A binder for this site on TsaB, a bacterial subunit of the tRNA threonylcarbamoyltransferase complex, faces a chemically mixed surface. The site is mostly helical, and leucine, isoleucine and proline lie among acidic and basic side chains. The problem is to cover the nonpolar groups without burying their charged neighbours unpaired.

Target sequence: MKLYIDTSDGKKIIVGVDDEKFETEARKEKSQKLLPFIDELLKKQGKKIKDITEIEVNTGPGSYTGLRVGVSVANAIGWALDIPVNGKDIKKGDTVEIKYET

Starting nanobody (VHH) sequence: EVQLLESGGGEVQPGGSLRLSCAASGFTVSDYIMSWYRQAPGKQREWVSTIFTDDLALYAESVKGRFTISRDNAKNTLYLQMSSLRAEDTAVYYCAKFNDGNGDRVEDWYSWGQGTLVTVKP

Here is the predicted structure of the unmutated complex.
Amino acid sequence: MKLYIDTSDGKKIIVGVDDEKFETEARKEKSQKLLPFIDELLKKQGKKIKDITEIEVNTGPGSYTGLRVGVSVANAIGWALDIPVNGKDIKKGDTVEIKYET
Amino acid sequence: EVQLLESGGGEVQPGGSLRLSCAASGFTVSDYIMSWYRQAPGKQREWVSTIFTDDLALYAESVKGRFTISRDNAKNTLYLQMSSLRAEDTAVYYCAKFNDGNGDRVEDWYSWGQGTLVTVKP
């Protein structure tokens, strides 16, 4: 199961589960909403965090503080489950970083 | 009624250790996602660690390898074992229980404790 995380927009969180995307409003409270929102969406599909096999996370451009939340959570899950994040092997120290503007 | 009571904070020197406790009542700790957050003066509340109902633990990069989240189901208590403490870890630490969310307000998504202060000073 593939997880997609996008916290680049200053007003919302987008989470994808395989090919379906969902969003919720979140401004300053993204750090408090992201994990519960992920868990809620997985529960609705009869799944758990441990069922994730790969993660994609939006690294920018966008709100820097928002991007930090999404990247931090994606790296934490990737490490805990030993799964790739943006194709990187997190357990080998290849963490996903926020991209500067391009 | 859900209640969360943090304890174990205090003053400690750099490199020191503390164990924070969060005694829970009104619910069973093992049935819910439980988290620790912290807030330093003048800063936004920051995620520290989360433990899921299947005991999967997640950590913020800044604390990974130094902090350990755990729970004791017999005591209905959540713990945060902190080691190798640094000045940047100075904050009020909050225990949080995830409620099944039904909106955009943070207070609807979590039940919070009152916090316990950790101060790291030489």

Residues are numbered sequentially along each chain, not by an antibody convention. Every structure and effect described here is a prediction, and none rests on a binding measurement. Each mutant is made from and compared with the reference, the best design up to that point.

## Mutant 1: W109F

Binder W109, in CDR3, lies against target K33, P36 and F37. With phenylalanine in its place, predicted affinity decreases sharply. The mutant cannot be placed reliably on the target, so its contacts are unknown. In this sequence background, the smaller ring may cover the helix too poorly. The starting design remains the reference.

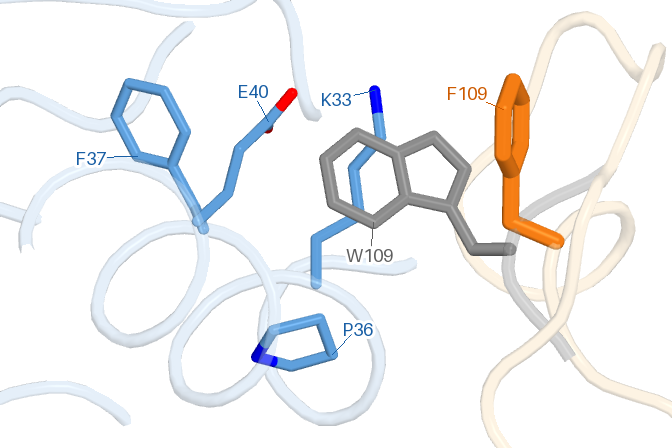
W109F is overlaid on the reference pose near target K33, P36, F37 and E40, with the old side chain gray, the new one orange and target residues blue. Throughout, dashed lines are the polar contacts of just the one model drawn; the text counts only contacts that most of the models share.

## Mutant 2: D54S and D100N

Binder D54 in CDR2 grazes target K50, and D100 in CDR3 grazes target K43. Replacing both is expected to reduce affinity. Neither new residue holds a contact, although binder L56 gains target A80. Weaker attraction to the lysines is a plausible cause, but the two replacements cannot be judged separately. Both aspartates stay.

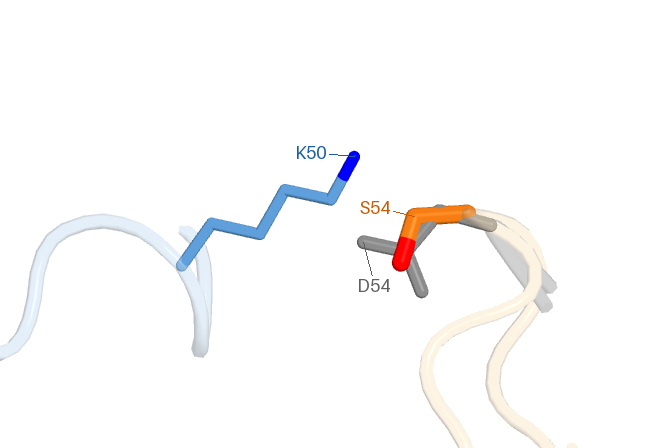
D54S is shown with target K50.

## Mutant 3: G101N

Binder G101, in CDR3, only brushes target E40. Predicted affinity increases when it becomes asparagine. N101 has no persistent partner on the target, so the contacts do not explain the gain. This mutant becomes the reference.

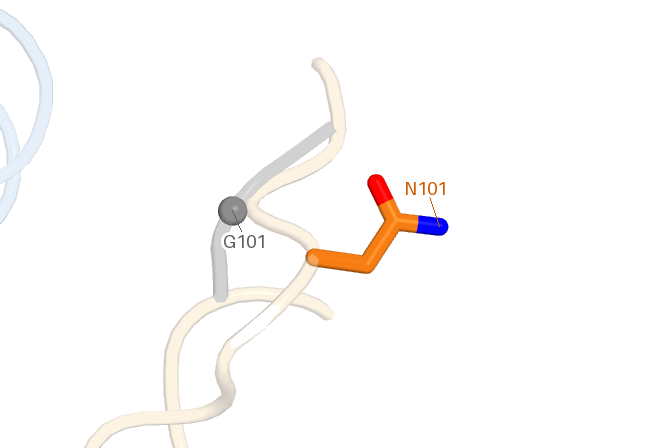
G101N is shown with the old binder overlaid on the new pose and no target residue close enough to draw.

## Mutant 4: F98A and W109F

In the binder's CDR3, F98 rests on target P36 and D39, and W109 on target K33, P36 and F37. Shrinking both is expected to enhance affinity, and the pair is carried forward.

A98 keeps P36, and F109 keeps the tryptophan's partners. Binder I33 and F52 now reach target L35, F52 also meets D39, and binder V106 leaves K33. Less bulk in CDR3 may let the other loops settle closer. Since W109F alone is costly in the starting design, its effect seems to depend on context, which here includes both A98 and N101.

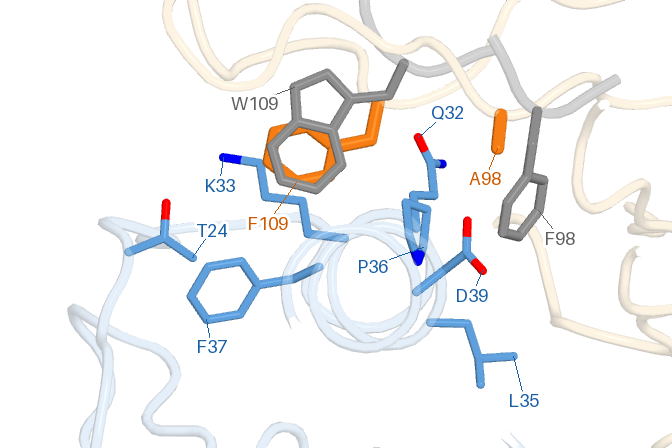
F98A and W109F are shown with target residues including K33, L35, P36, F37 and D39.

## Mutant 5: F52D

The ring of binder F52, in CDR2, contacts target L35, D39 and I49. Aspartate here causes a large decrease in predicted affinity, and no dependable model of the complex emerges. A short carboxylate probably leaves the two aliphatic side chains uncovered while repelling D39. F52 is retained.

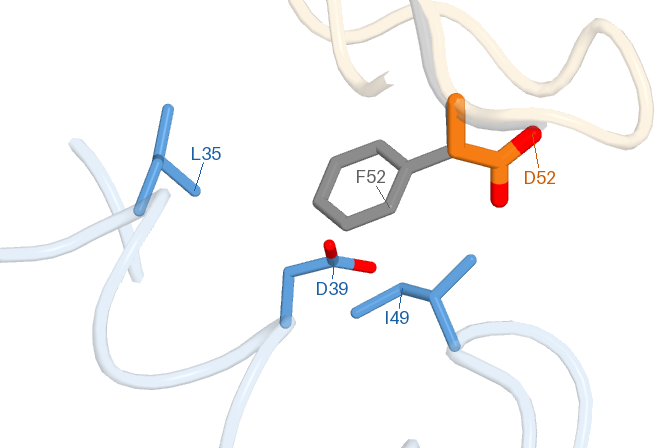
F52D is overlaid on the reference pose beside target L35, D39 and I49.

## Mutant 6: Y110T

Binder Y110, in CDR3, sits against target Q32 and P36. Threonine leaves predicted affinity about the same. T110 reaches only Q32, while binder I33 loses target L35 and binder D54 loses its packing and backbone hydrogen bond with target K50. The aromatic ring appears dispensable, but the reference is unchanged.

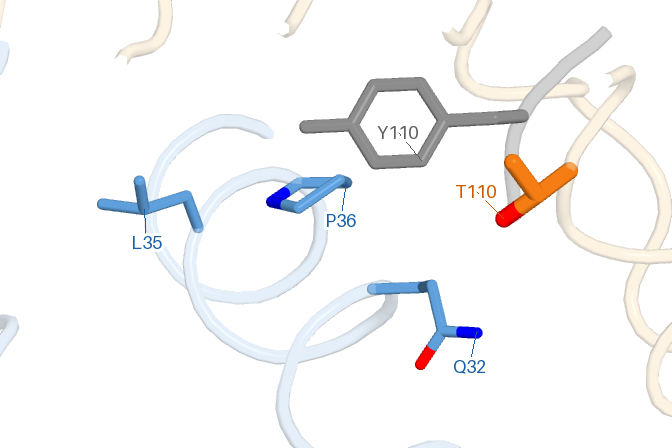
Y110T is shown with target Q32, L35 and P36.

## Mutant 7: F52M, N102S and E107D

Binder F52 covers target L35, D39 and I49. In CDR3, N102 lightly touches target E40 and K44, and E107 skims target K33. Together the replacements make little difference to predicted affinity, and none is kept.

M52 retains D39 and I49, S102 grazes K33, P36 and E40, and D107 has no stable contact. Binder F109 loses target F37. Methionine probably supplies enough nonpolar surface to stand in for the ring, unlike aspartate, although opposing effects could be cancelling.

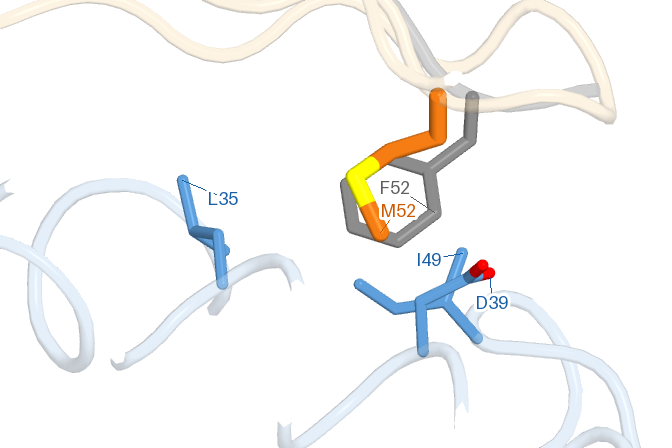
F52M is shown with target L35, D39 and I49.

## Mutant 8: Y110H

Histidine now replaces binder Y110, the neighbour of target Q32 and P36. Predicted affinity is essentially unchanged. H110 keeps both partners, while binder Y37 loses its packing against target S31. A smaller polar ring seems an adequate substitute, and the reference keeps tyrosine.

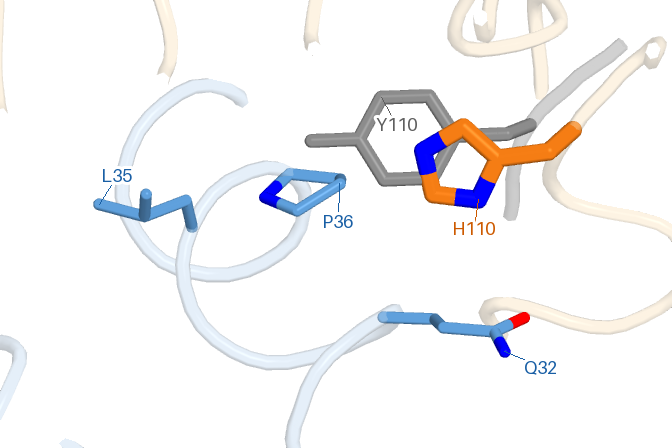
Y110H is shown beside target Q32, L35 and P36.

## Mutant 9: T50N

Binder T50, in CDR2, presses against target L35. Asparagine is expected to reduce affinity greatly. N50 scarcely reaches L35, binder I33 and F52 both lose that leucine, and binder A98 loses target P36, although binder V106 gains target E29. Exchanging a methyl-bearing side chain for a polar amide probably unsettles the whole nonpolar cluster around L35. T50 stays.

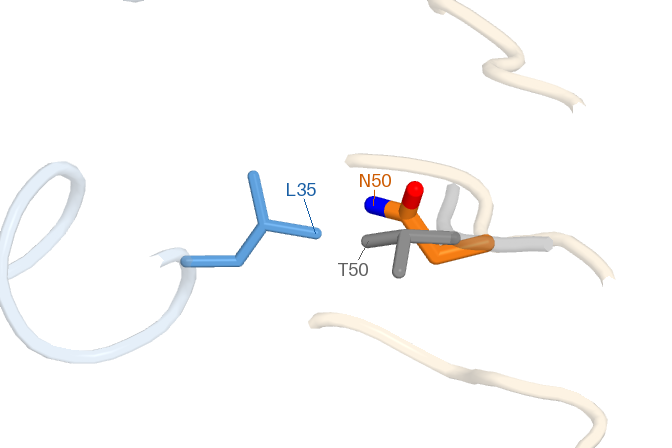
T50N is shown with target L35.

## Mutant 10: N102T

Binder N102 makes only glancing contact with target E40 and K44. With threonine there, predicted affinity holds roughly level. T102 forms a hydrogen bond to E40, but such a bond may do little more than replace one with water. The replacement is not carried forward.

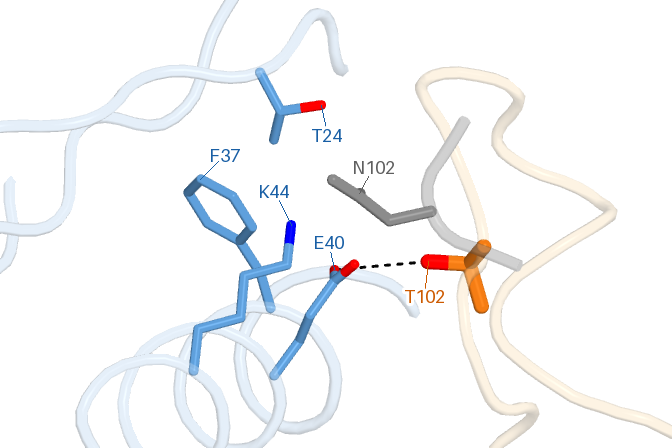
N102T is shown with target T24, F37, E40 and K44.

## Mutant 11: I33W, L56M and A98F

Binder I33 in CDR1 contacts target L35, P36 and D39; L56 in CDR2 contacts target I49, K50, A80 and L81; and A98 contacts target P36. Predicted affinity decreases steeply for the triple mutant, which has no reliable bound arrangement and is set aside.

Two larger rings may crowd the helix around P36. The mutant also restores the F98 and F109 pairing of mutant 1, although no single replacement can be blamed.

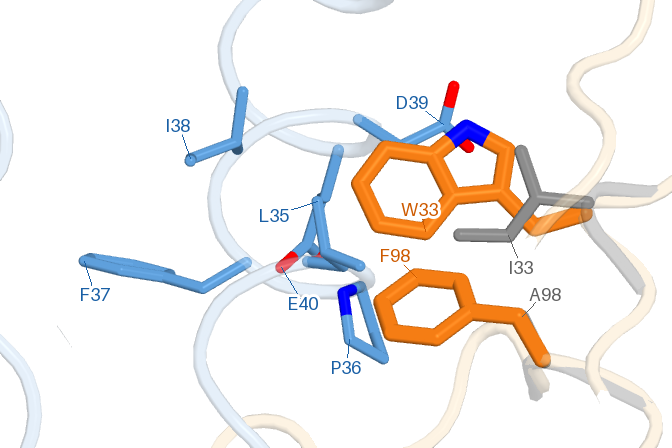
I33W and A98F are overlaid on the reference pose along target residues L35 to E40.

## Mutant 12: L58R

Binder L58, in CDR2, nestles among target L35, A76 and I77. Arginine is expected to reduce affinity severely, and the binder's position becomes uncertain. These target side chains are all nonpolar, so the likely difficulty is burying a long, charged group without a partner. L58 is retained.

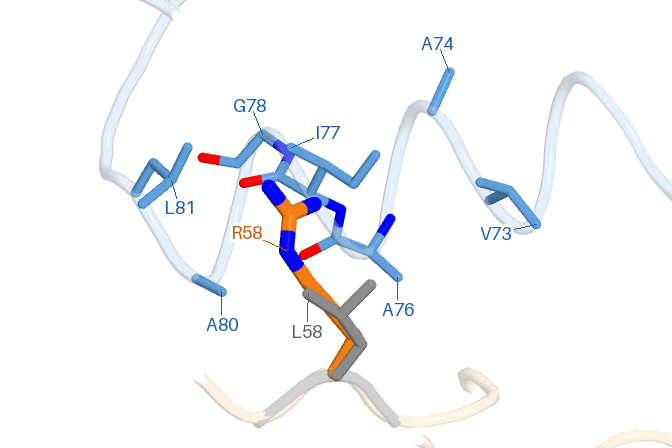
L58R is overlaid on the reference pose near target residues including A76, I77, A80 and L81.

## Mutant 13: Y110F

This replacement removes the hydroxyl from binder Y110, which contacts target Q32 and P36. Predicted affinity decreases, so tyrosine stays. F110 keeps both partners, but binder F109 loses target P36 and F37, and binder L56 loses target K50. Since threonine and histidine are tolerated, a polar group may matter more here than a ring, perhaps by helping to position the loop.

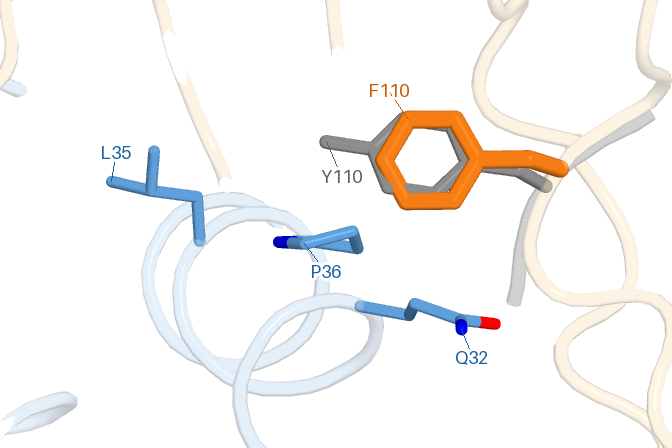
Y110F is shown with target Q32, L35 and P36.

## Mutant 14: I33L

Binder I33 touches target L35, P36 and D39. Its isomer leucine is expected to enhance affinity, and this mutant becomes the reference. L33 keeps L35 and D39, while both it and binder A98 lose P36. Binder D54 gains contact with target K48 and a hydrogen bond to the backbone of target K50. Moving the side chain's branch point may allow CDR2 to sit better against that part of the target.

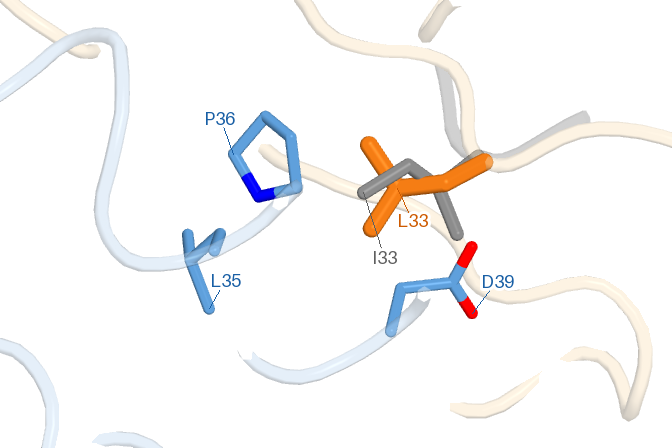
I33L is shown with target L35, P36 and D39.

## Mutant 15: G103E, V106P and E107R

In CDR3, the backbone of binder G103 hydrogen bonds to target E40, V106 brushes target E25, E29 and K33, and E107 has no lasting contact. With all three replaced, predicted affinity increases, and the set is carried forward.

E103 and P106 hold no steady contacts, but R107 forms a salt bridge with E40. Binder N101 also gains E40, binder F109 gains target T24, and binder L33 loses target L35. The new charge pair is a plausible reason, and proline may stiffen the loop, but neither effect is isolated.

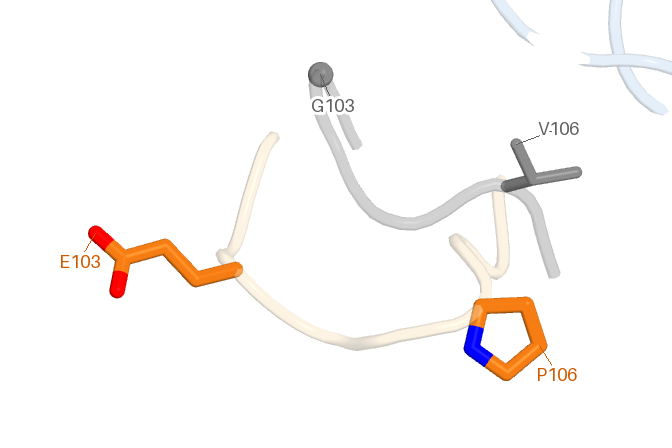
G103E and V106P are shown with the old binder overlaid on the new pose and no target residue near enough to draw.

## Mutant 16: F109Y and Y110E

Binder F109 lies against target T24, K33, P36 and F37, and Y110 against target Q32 and P36. The double replacement brings a large decrease in predicted affinity and is not kept.

Y109 contacts only Q32 and P36, and E110 has no stable partner. Binder N101 loses its packing on target E40, while binder L33, R107 and D108 gain packing on target L35, E40 and K33, respectively. The added hydroxyl, the new charge or both may draw this segment out of its nonpolar seat.

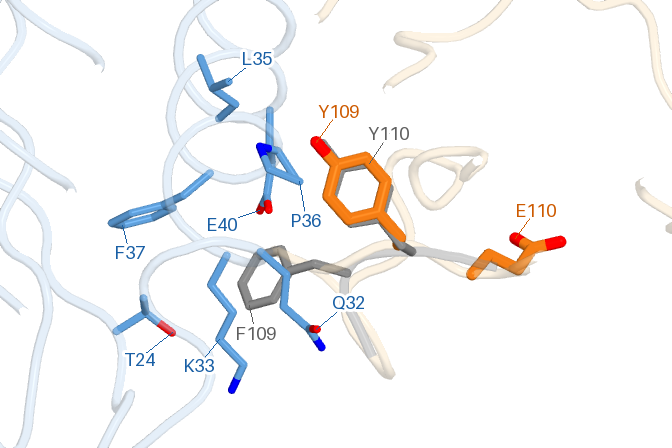
F109Y and Y110E are shown with target residues including T24, Q32, K33, P36 and F37.

## The resulting design

Mutant 15 is the best design overall, with a predicted affinity far above that of the start. It carries I33L, F98A, G101N, G103E, V106P, E107R and W109F, and its interface is modelled with confidence.

Final sequence: EVQLLESGGGEVQPGGSLRLSCAASGFTVSDYLMSWYRQAPGKQREWVSTIFTDDLALYAESVKGRFTISRDNAKNTLYLQMSSLRAEDTAVYYCAKANDNNEDRPRDFYSWGQGTLVTVKP

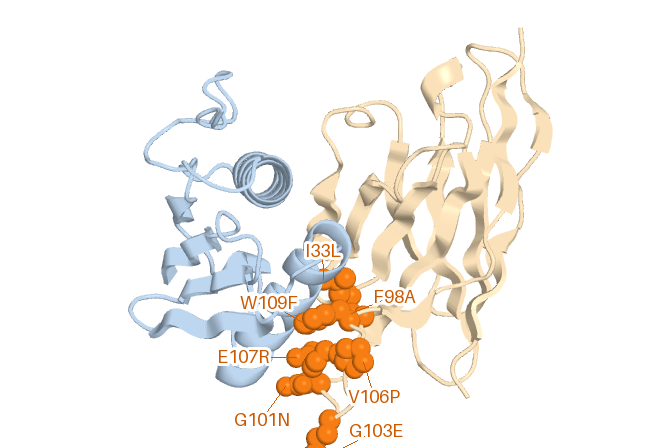
The final complex is shown with the target pale blue, the binder pale orange and the side chains that differ from the start as orange spheres.

## What this target wants from a binder

The predictions favor a nonpolar core in which binder T50, F52, L56 and L58 cover target L35, I49, A76, I77, A80 and L81. Threonine suits position 50, a large hydrophobic residue 52, and leucine both 58 and the CDR1 position 33. Binder framework residues Y37, W47, K64 and W112 also make contact, though their alternatives are untested.

Around target P36, the predictions favor binder F109 together with a small residue at 98, and an uncharged residue with a polar group at 110. At the charged margins they favor complementary partners: binder D54 beside target K48 and K50, and binder N101 and R107 beside target E40. They argue against charge at 52 or 58, an amide at 50, phenylalanine at 110, the combination of bulky rings at 33 and 98 with M56, and Y109 paired with E110.